Biochemist: A loop tyrosine sits at the heart of this site on L-dopachrome isomerase from Desulfovibrionaceae, and our binder is an antibody Fv.

The target sequence is: MPFIKVETNVRVRDVAGSTKRLSELAAELLDKPEIYVLAVLEPEKSLIFGGTPDPAAYVTLDSIRLPEDRIPKFSAAVCAFLEKEYSIPGNRVYIAFSDIMPHRFGWDGRTF

The starting design is: VH: QVQLQESGPGLVAPSQSLSITCTVSGFSSPMPVDNWVRQPPGKGLEWLGMIFAIGKTNYNSALKSRLSISKDNSKSQVFLKMNSLHTDDTARYYCARKEDLGLEYWGQGTTLTVSS VL: DIVLTQSPASLSASVGETVTITCRASGNIGYSLAWYQQKQGKSPQLLVYSASSLADGVPSRFSGSGSGTQYSLKINSLQPEDFGSYYCQHSYKYIATFGGGTKLEIK

Structure prediction before any mutation:
Amino acid sequence: MPFIKVETNVRVRDVAGSTKRLSELAAELLDKPEIYVLAVLEPEKSLIFGGTPDPAAYVTLDSIRLPEDRIPKFSAAVCAFLEKEYSIPGNRVYIAFSDIMPHRFGWDGRTF
Amino acid sequence: QVQLQESGPGLVAPSQSLSITCTVSGFSSPMPVDNWVRQPPGKGLEWLGMIFAIGKTNYNSALKSRLSISKDNSKSQVFLKMNSLHTDDTARYYCARKEDLGLEYWGQGTTLTVSS
Amino acid sequence: DIVLTQSPASLSASVGETVTITCRASGNIGYSLAWYQQKQGKSPQLLVYSASSLADGVPSRFSGSGSGTQYSLKINSLQPEDFGSYYCQHSYKYIATFGGGTKLEIK
Repeated sequence: MPFIKVETNVRVRDVAGSTKRLSELAAELLDKPEIYVLAVLEPEKSLIFGGTPDPAAYVTLDSIRLPEDRIPKFSAAVCAFLEKEYSIPGNRVYIAFSDIMPHRFGWDGRTF
Repeated sequence: QVQLQESGPGLVAPSQSLSITCTVSGFSSPMPVDNWVRQPPGKGLEWLGMIFAIGKTNYNSALKSRLSISKDNSKSQVFLKMNSLHTDDTARYYCARKEDLGLEYWGQGTTLTVSS
Repeated sequence: DIVLTQSPASLSASVGETVTITCRASGNIGYSLAWYQQKQGKSPQLLVYSASSLADGVPSRFSGSGSGTQYSLKINSLQPEDFGSYYCQHSYKYIATFGGGTKLEIK
């Protein structure tokens, strides 16, 4: 069940639409139903990357059964999305990928 | 281990409606996606539709006007209804469950014959 | 609607041979592709999910590959139990379609 979060110092004009497209990206990359995706967009954060406040982002992508061999392609796809949507260059993006064990992931008062 | 079993009417006349029940037993993930698939005699597999754990449905676009998928979580049952049957709806009907991977669990299927 | 074109429709091979079955999508489905095996008179069984990941208990002689619109299932060193029908299936954006199938027969 995917979770994606983007924290960025960039201003986002259409936050709801951009968050929806972020949700769709996570679903497509992970081959998971979008209705099981939780997407978070946090714009206008105070960020310094490499000592400068130029456009930057930190991304978290968590999933049950994260496919290890495709993580490089996920990194490229997320960077392409951030460049297209927010004009953030990929060299100012960190992404943390996490494979979540099902019994340590909860929903609706239960675990997976 | 998850087990699925279909039950249906076997023989139905043209223009009538089909109702098939899939009963699910065994330990299962809380967020499965249940699917209906049919196979006409001697032919390939045809996806009919799916229902998510939260009740949303998606259907094969060619059949959507005649299909309804629903579920009763308290009875661990998934239902297929198909209206306006034709003789070419004769097939083996399967329910299949996706938990994490693909359609990991399949029932044995139940045969529907549509004939006068 | 995305159409899957599976080839060949039938294939004869001997035990010990390596075979490849292909599946072409009419539009980009990314990694949203699975492979199923169906033996005569039995229900389908999942072999490969997400284009290249083996389902639990599937022998390592099976492998899937591809992305975008082109996919393959490879079976190394065929065993007697591998003969049957094979189907690719996409579930891109959770609308699904099966390929037409490949019947793998003993030569």

How should I read the results?

Structural biologist: Every structure and outcome is a computed prediction, with no assay behind it. H: and L: mark the antibody's heavy and light chains, each numbered sequentially. Unprefixed residues, like that tyrosine, Tyr36, are the target's. Each step is compared with the reference, the best design so far.

Biochemist: We begin with H:p.Met31Phe and L:p.Tyr92His. In CDR-H1, H:Met31 lies against Met1, Tyr36, Trp107 and Phe112, and its backbone hydrogen-bonds to Tyr36. L:Tyr92 grazes Glu28.

Structural biologist: The pair comes out behind in the prediction, with no reliable pose. A rigid ring may crowd that aromatic pocket, but either mutation could be responsible.

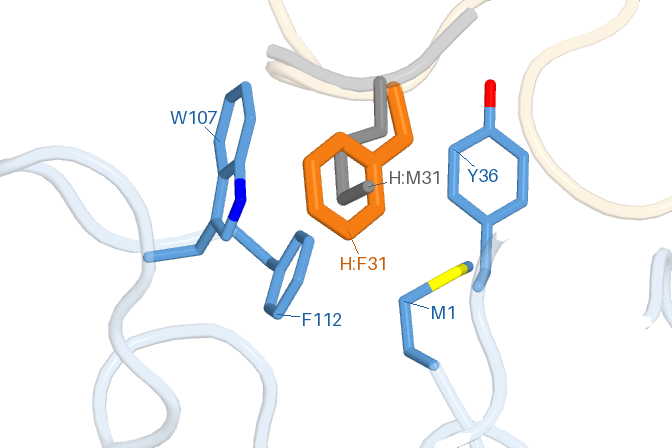
H:p.Met31Phe beside Met1, Tyr36, Trp107 and Phe112, with the old side chain gray, the new one orange and target residues blue. Each close-up shows one of several predicted models, with close polar atoms joined by dashes; the text goes by what most predictions agree on, which may be fewer bonds.

Biochemist: What about H:p.Pro32Glu with H:p.Ile54Leu? The proline's backbone bonds to Tyr36, and the isoleucine, in CDR-H2, rests on Ile35.

Structural biologist: This also falls behind, and the model cannot place the antibody with confidence. Added charge or altered shape might disturb the fit around Ile35 and Tyr36.

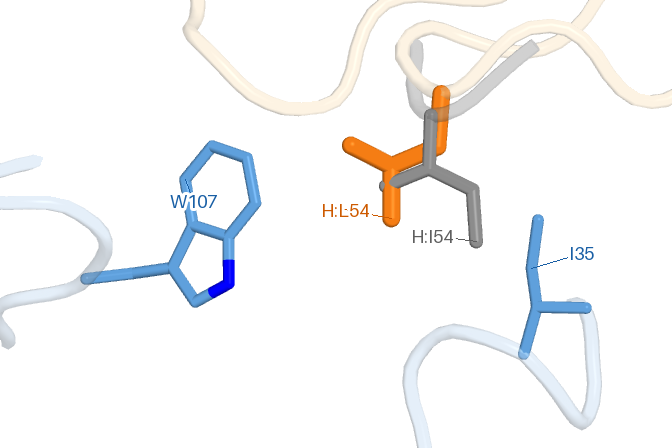
H:p.Ile54Leu near Ile35 and Trp107.

Biochemist: And L:p.Gly30Val alone? That CDR-L1 glycine has no stable target contact.

Structural biologist: It comes out behind, without a dependable pose. Contacts don't explain it, though the loop may need glycine's backbone freedom.

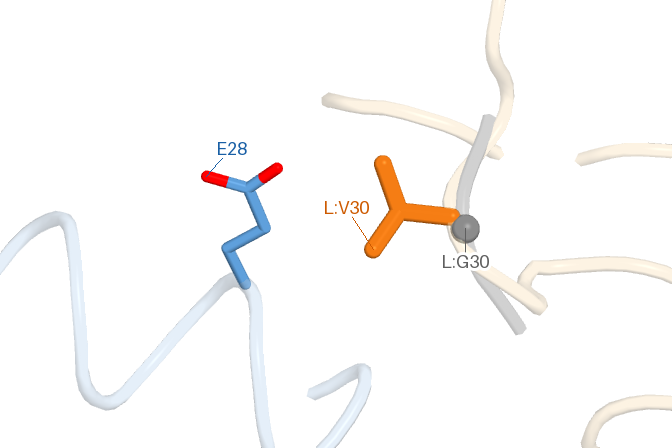
L:p.Gly30Val near Glu28.

Biochemist: Next are H:p.Phe52Gln and H:p.Asp100His. The phenylalanine covers Pro33, Ile35 and Tyr36, while the CDR-H3 aspartate forms a salt bridge with Arg65.

Structural biologist: The prediction puts them behind and leaves the pose uncertain. Losing either the nonpolar cover or the charge pair could account for that.

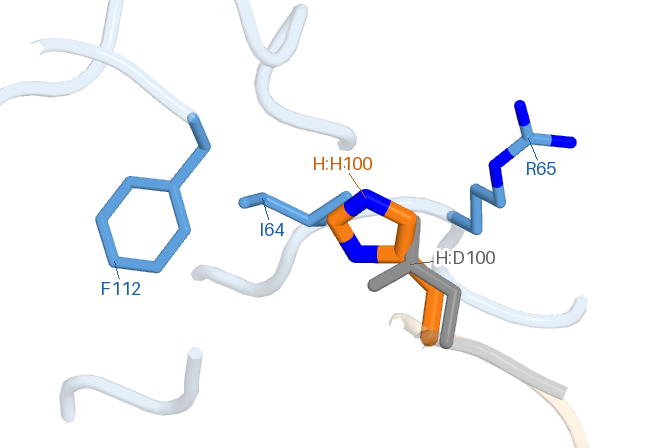
H:p.Asp100His with Ile64, Arg65 and Phe112.

Biochemist: How does H:p.Met31Val fare with H:p.Lys56Phe? The methionine occupies the aromatic pocket, and the lysine leans on Ile35.

Structural biologist: They trail the reference, with no convincing pose. Valine may be too short for the pocket, although the second mutation clouds that reading.

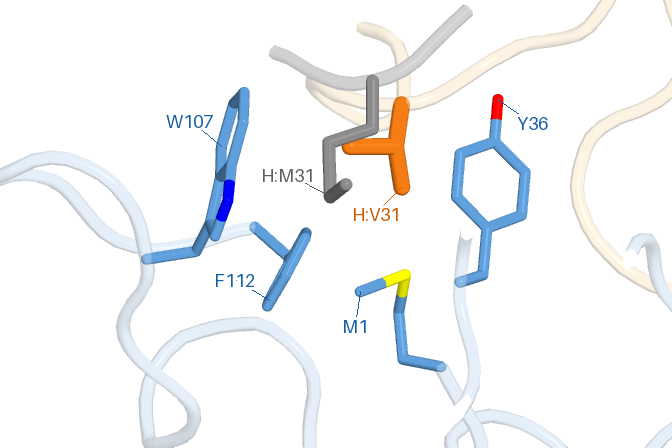
H:p.Met31Val among Met1, Tyr36, Trp107 and Phe112.

Biochemist: Now H:p.Met31Glu, in the same pocket, comes with L:p.Ser32Gly. That serine hydrogen-bonds to Asp31.

Structural biologist: Behind again, and no trustworthy pose emerges. Burying a charge among rings is probably costly, and glycine has no hydroxyl to offer Asp31.

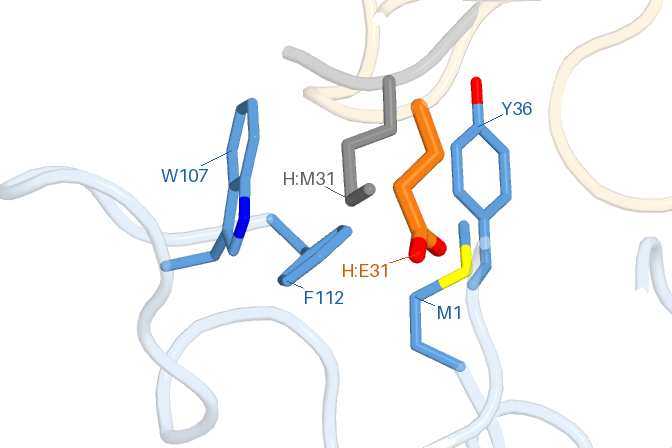
H:p.Met31Glu laid onto the earlier design's pose, with Met1, Tyr36, Trp107 and Phe112.

Biochemist: What does L:p.Ser50Glu do? This CDR-L2 serine also bonds to Asp31.

Structural biologist: It comes out behind, its placement unresolved. A larger, acidic side chain plausibly crowds and repels Asp31. The starting design remains the reference.

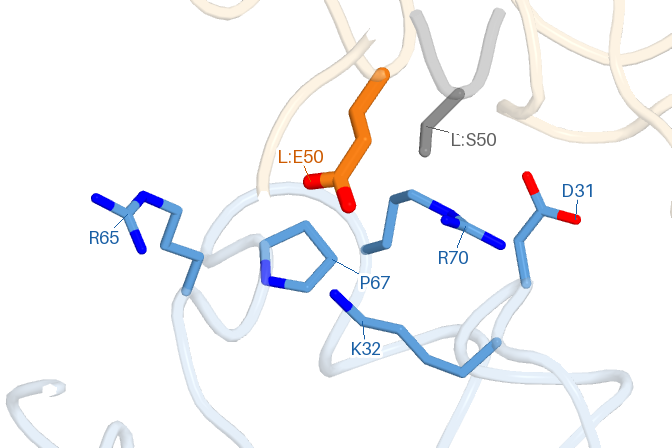
L:p.Ser50Glu with Asp31, Lys32, Arg65, Pro67 and Arg70.

Biochemist: Take L:p.Tyr31Phe with L:p.Tyr94Asp. L:Tyr31 lies on Arg70 and hydrogen-bonds to Lys73. L:Tyr94, in CDR-L3, touches Lys32 and Pro33 and bonds to the backbone of Asp31.

Structural biologist: This pair comes out far ahead in the prediction and becomes the reference. L:Phe31 rests against Arg70 and Lys73, while L:Asp94 keeps only Pro33. Hydrogen bonds disappear, so the contacts don't readily explain the gain. Perhaps a smaller, acidic residue sits better near Lys32.

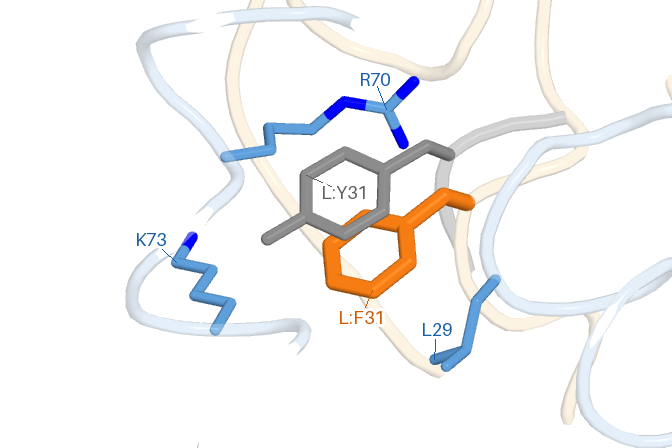
L:p.Tyr31Phe with Leu29, Arg70 and Lys73.

Biochemist: Then L:p.Ser91Ala and L:p.Asp94Glu? The serine brushes Asp31, and the aspartate touches Pro33.

Structural biologist: They finish about level, so the reference stands. L:Ala91 makes no lasting contact, while L:Glu94 keeps Pro33 and adds a hydrogen bond to the backbone of Glu34. Either acid seems acceptable there.

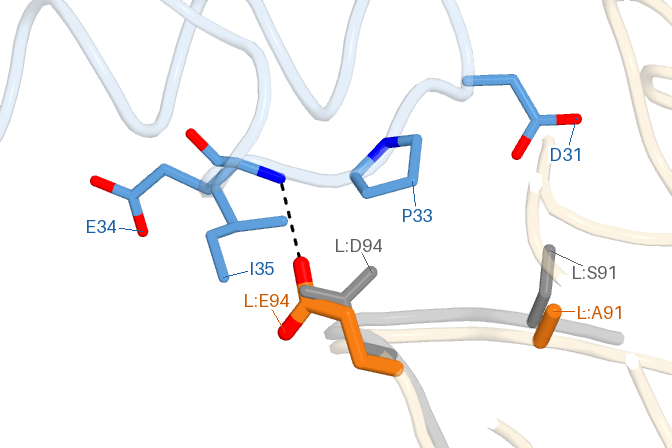
L:p.Asp94Glu and L:p.Ser91Ala with Asp31, Pro33, Glu34 and Ile35.

Biochemist: Consider H:p.Ile54Thr with the reversion L:p.Phe31Tyr. The isoleucine now contacts Ile35 and Trp107, and the phenylalanine Arg70 and Lys73.

Structural biologist: The result is roughly a tie, and neither is kept. H:Thr54 retains only Ile35, and L:Tyr31 just skims Asp31, Arg70 and Lys73. This hints that L:Asp94 supplied much of the earlier gain, though the present mutations could offset each other.

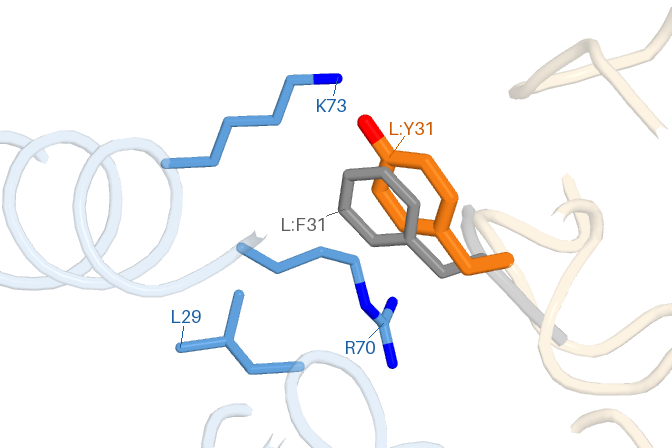
L:p.Phe31Tyr with Leu29, Arg70 and Lys73.

Biochemist: What of H:p.Ser29Gly and H:p.Phe52Leu? The serine lightly touches Arg110 and Phe112, and the ring still spans Pro33, Ile35 and Tyr36.

Structural biologist: They land far behind, with no credible pose. Both replacements of H:Phe52 accompany losses, suggesting its broad ring matters, but neither comes alone. Glycine might also loosen CDR-H1.

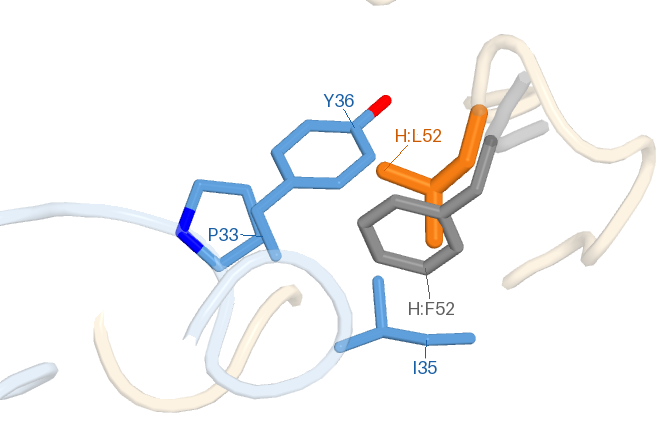
H:p.Phe52Leu with Pro33, Ile35 and Tyr36.

Biochemist: And H:p.Ala53Gly by itself? The alanine nestles against Tyr36 and bonds to it through the backbone.

Structural biologist: It comes out behind. That bond survives and H:Met31 gains a backbone bond to Tyr36, but the packing at H:53 goes, as does H:Pro30's contact with Thr111. The methyl group probably fills a gap and steadies the loop.

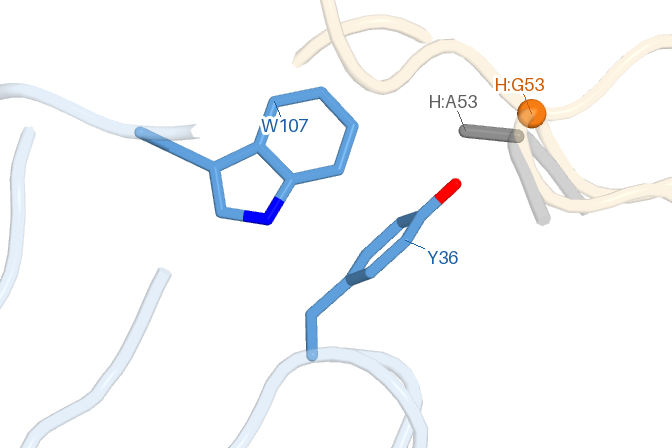
H:p.Ala53Gly with Tyr36 and Trp107.

Biochemist: Here is H:p.Met31Gln alone, where methionine sits among Met1, Tyr36, Trp107 and Phe112.

Structural biologist: The prediction puts it ahead, making it the reference. Glutamine keeps the aromatic contacts and hydrogen-bonds to the backbone of Met1. Elsewhere, H:Ala53 reaches Trp107, and Arg65 gains packing from H:Leu101 and a salt bridge from L:Asp56, while H:Val33 leaves Tyr36. The pocket seems to suit a long, unbranched, neutral side chain with a polar tip, which phenylalanine, valine and glutamate are not.

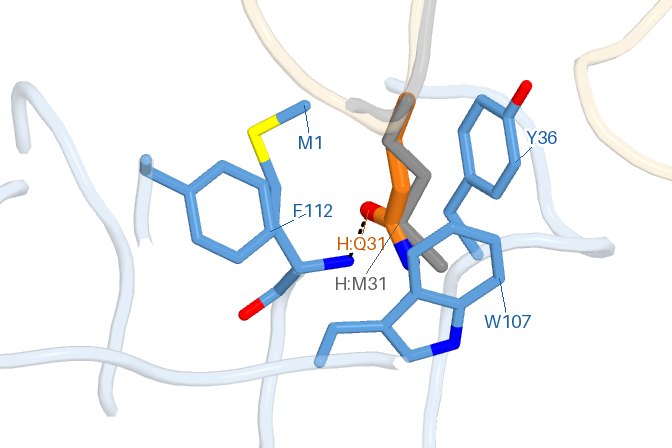
H:p.Met31Gln among Met1, Tyr36, Trp107 and Phe112.

Biochemist: How about H:p.Pro32Thr with L:p.Ser53Arg? The proline has its backbone bond to Tyr36, and the CDR-L2 serine only brushes Arg70.

Structural biologist: Together they come out ahead and are carried forward. H:Thr32 preserves the bond, while L:Arg53 lies on Pro67 and forms a salt bridge with Asp69. H:Asp100 picks up Met1 and a salt bridge to Lys32, and L:Ser52 bonds to Arg70, though H:Lys98 loses its bond to the Asp31 backbone. The arginine's charge pair is a plausible cause, but threonine may contribute.

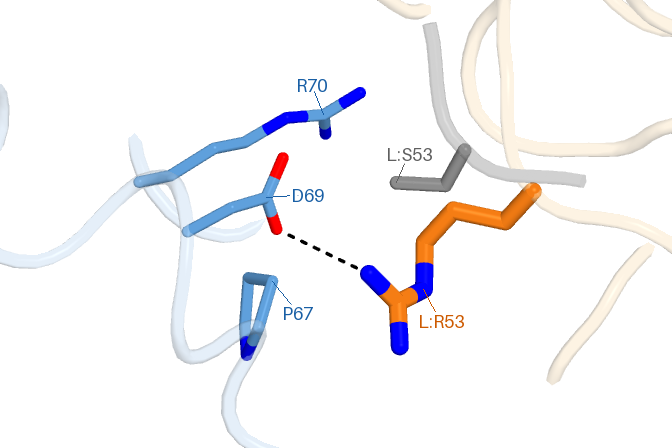
L:p.Ser53Arg with Pro67, Asp69 and Arg70.

Biochemist: And L:p.Tyr49Leu with L:p.Ser50Leu? The framework tyrosine has no persistent target contact, while the serine hydrogen-bonds to Asp31 and Arg70.

Structural biologist: They come out far behind. L:Leu49 still makes no stable contact, L:Leu50 merely presses on Asp31, and L:Tyr92 loses a hydrogen bond to Glu28. As with glutamate at L:50, giving up the small hydroxyl seems costly, though the framework change may share the blame.

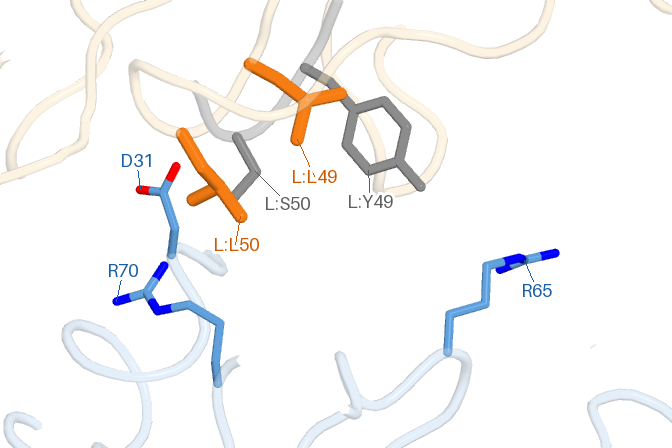
L:p.Ser50Leu and L:p.Tyr49Leu with Asp31, Arg65 and Arg70.

Biochemist: Which design is best overall?

Structural biologist: The one carrying H:p.Met31Gln, H:p.Pro32Thr, L:p.Tyr31Phe, L:p.Ser53Arg and L:p.Tyr94Asp. It comes out far ahead of the start, with a confidently predicted interface.

Its sequence is: VH: QVQLQESGPGLVAPSQSLSITCTVSGFSSPQTVDNWVRQPPGKGLEWLGMIFAIGKTNYNSALKSRLSISKDNSKSQVFLKMNSLHTDDTARYYCARKEDLGLEYWGQGTTLTVSS VL: DIVLTQSPASLSASVGETVTITCRASGNIGFSLAWYQQKQGKSPQLLVYSASRLADGVPSRFSGSGSGTQYSLKINSLQPEDFGSYYCQHSYKDIATFGGGTKLEIK

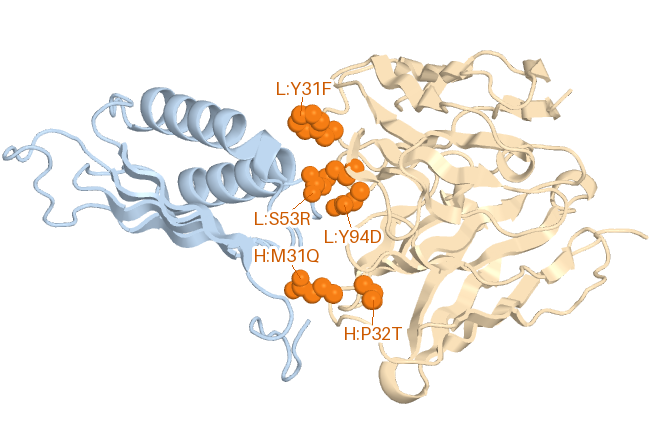
The final complex, with the target pale blue, the binder pale orange and side chains that differ from the start as orange spheres.

Biochemist: So what does this target want?

Structural biologist: Around Tyr36, Trp107 and Phe112, the predictions favor close packing from H:Pro30 and H:Ala53, with glutamine at H:31 reaching the backbone of Met1. They also favor backbone bonds to Tyr36 from H:32 and H:53, and an aromatic ring at H:52 over Pro33 and Ile35.

On the charged side, they favor H:Asp100 between Lys32 and Arg65, arginine at L:53 facing Asp69, and serines at L:32 and L:50 bonding to Asp31. An acid suits L:94, and either phenylalanine or tyrosine appears acceptable at L:31.

The clearest things to avoid are glycine at H:53, valine at L:30 and glutamate at L:50. Leucine at L:50, loss of the H:52 ring, and aromatic, branched or charged residues at H:31 also look unfavorable, though that evidence comes only from paired mutations.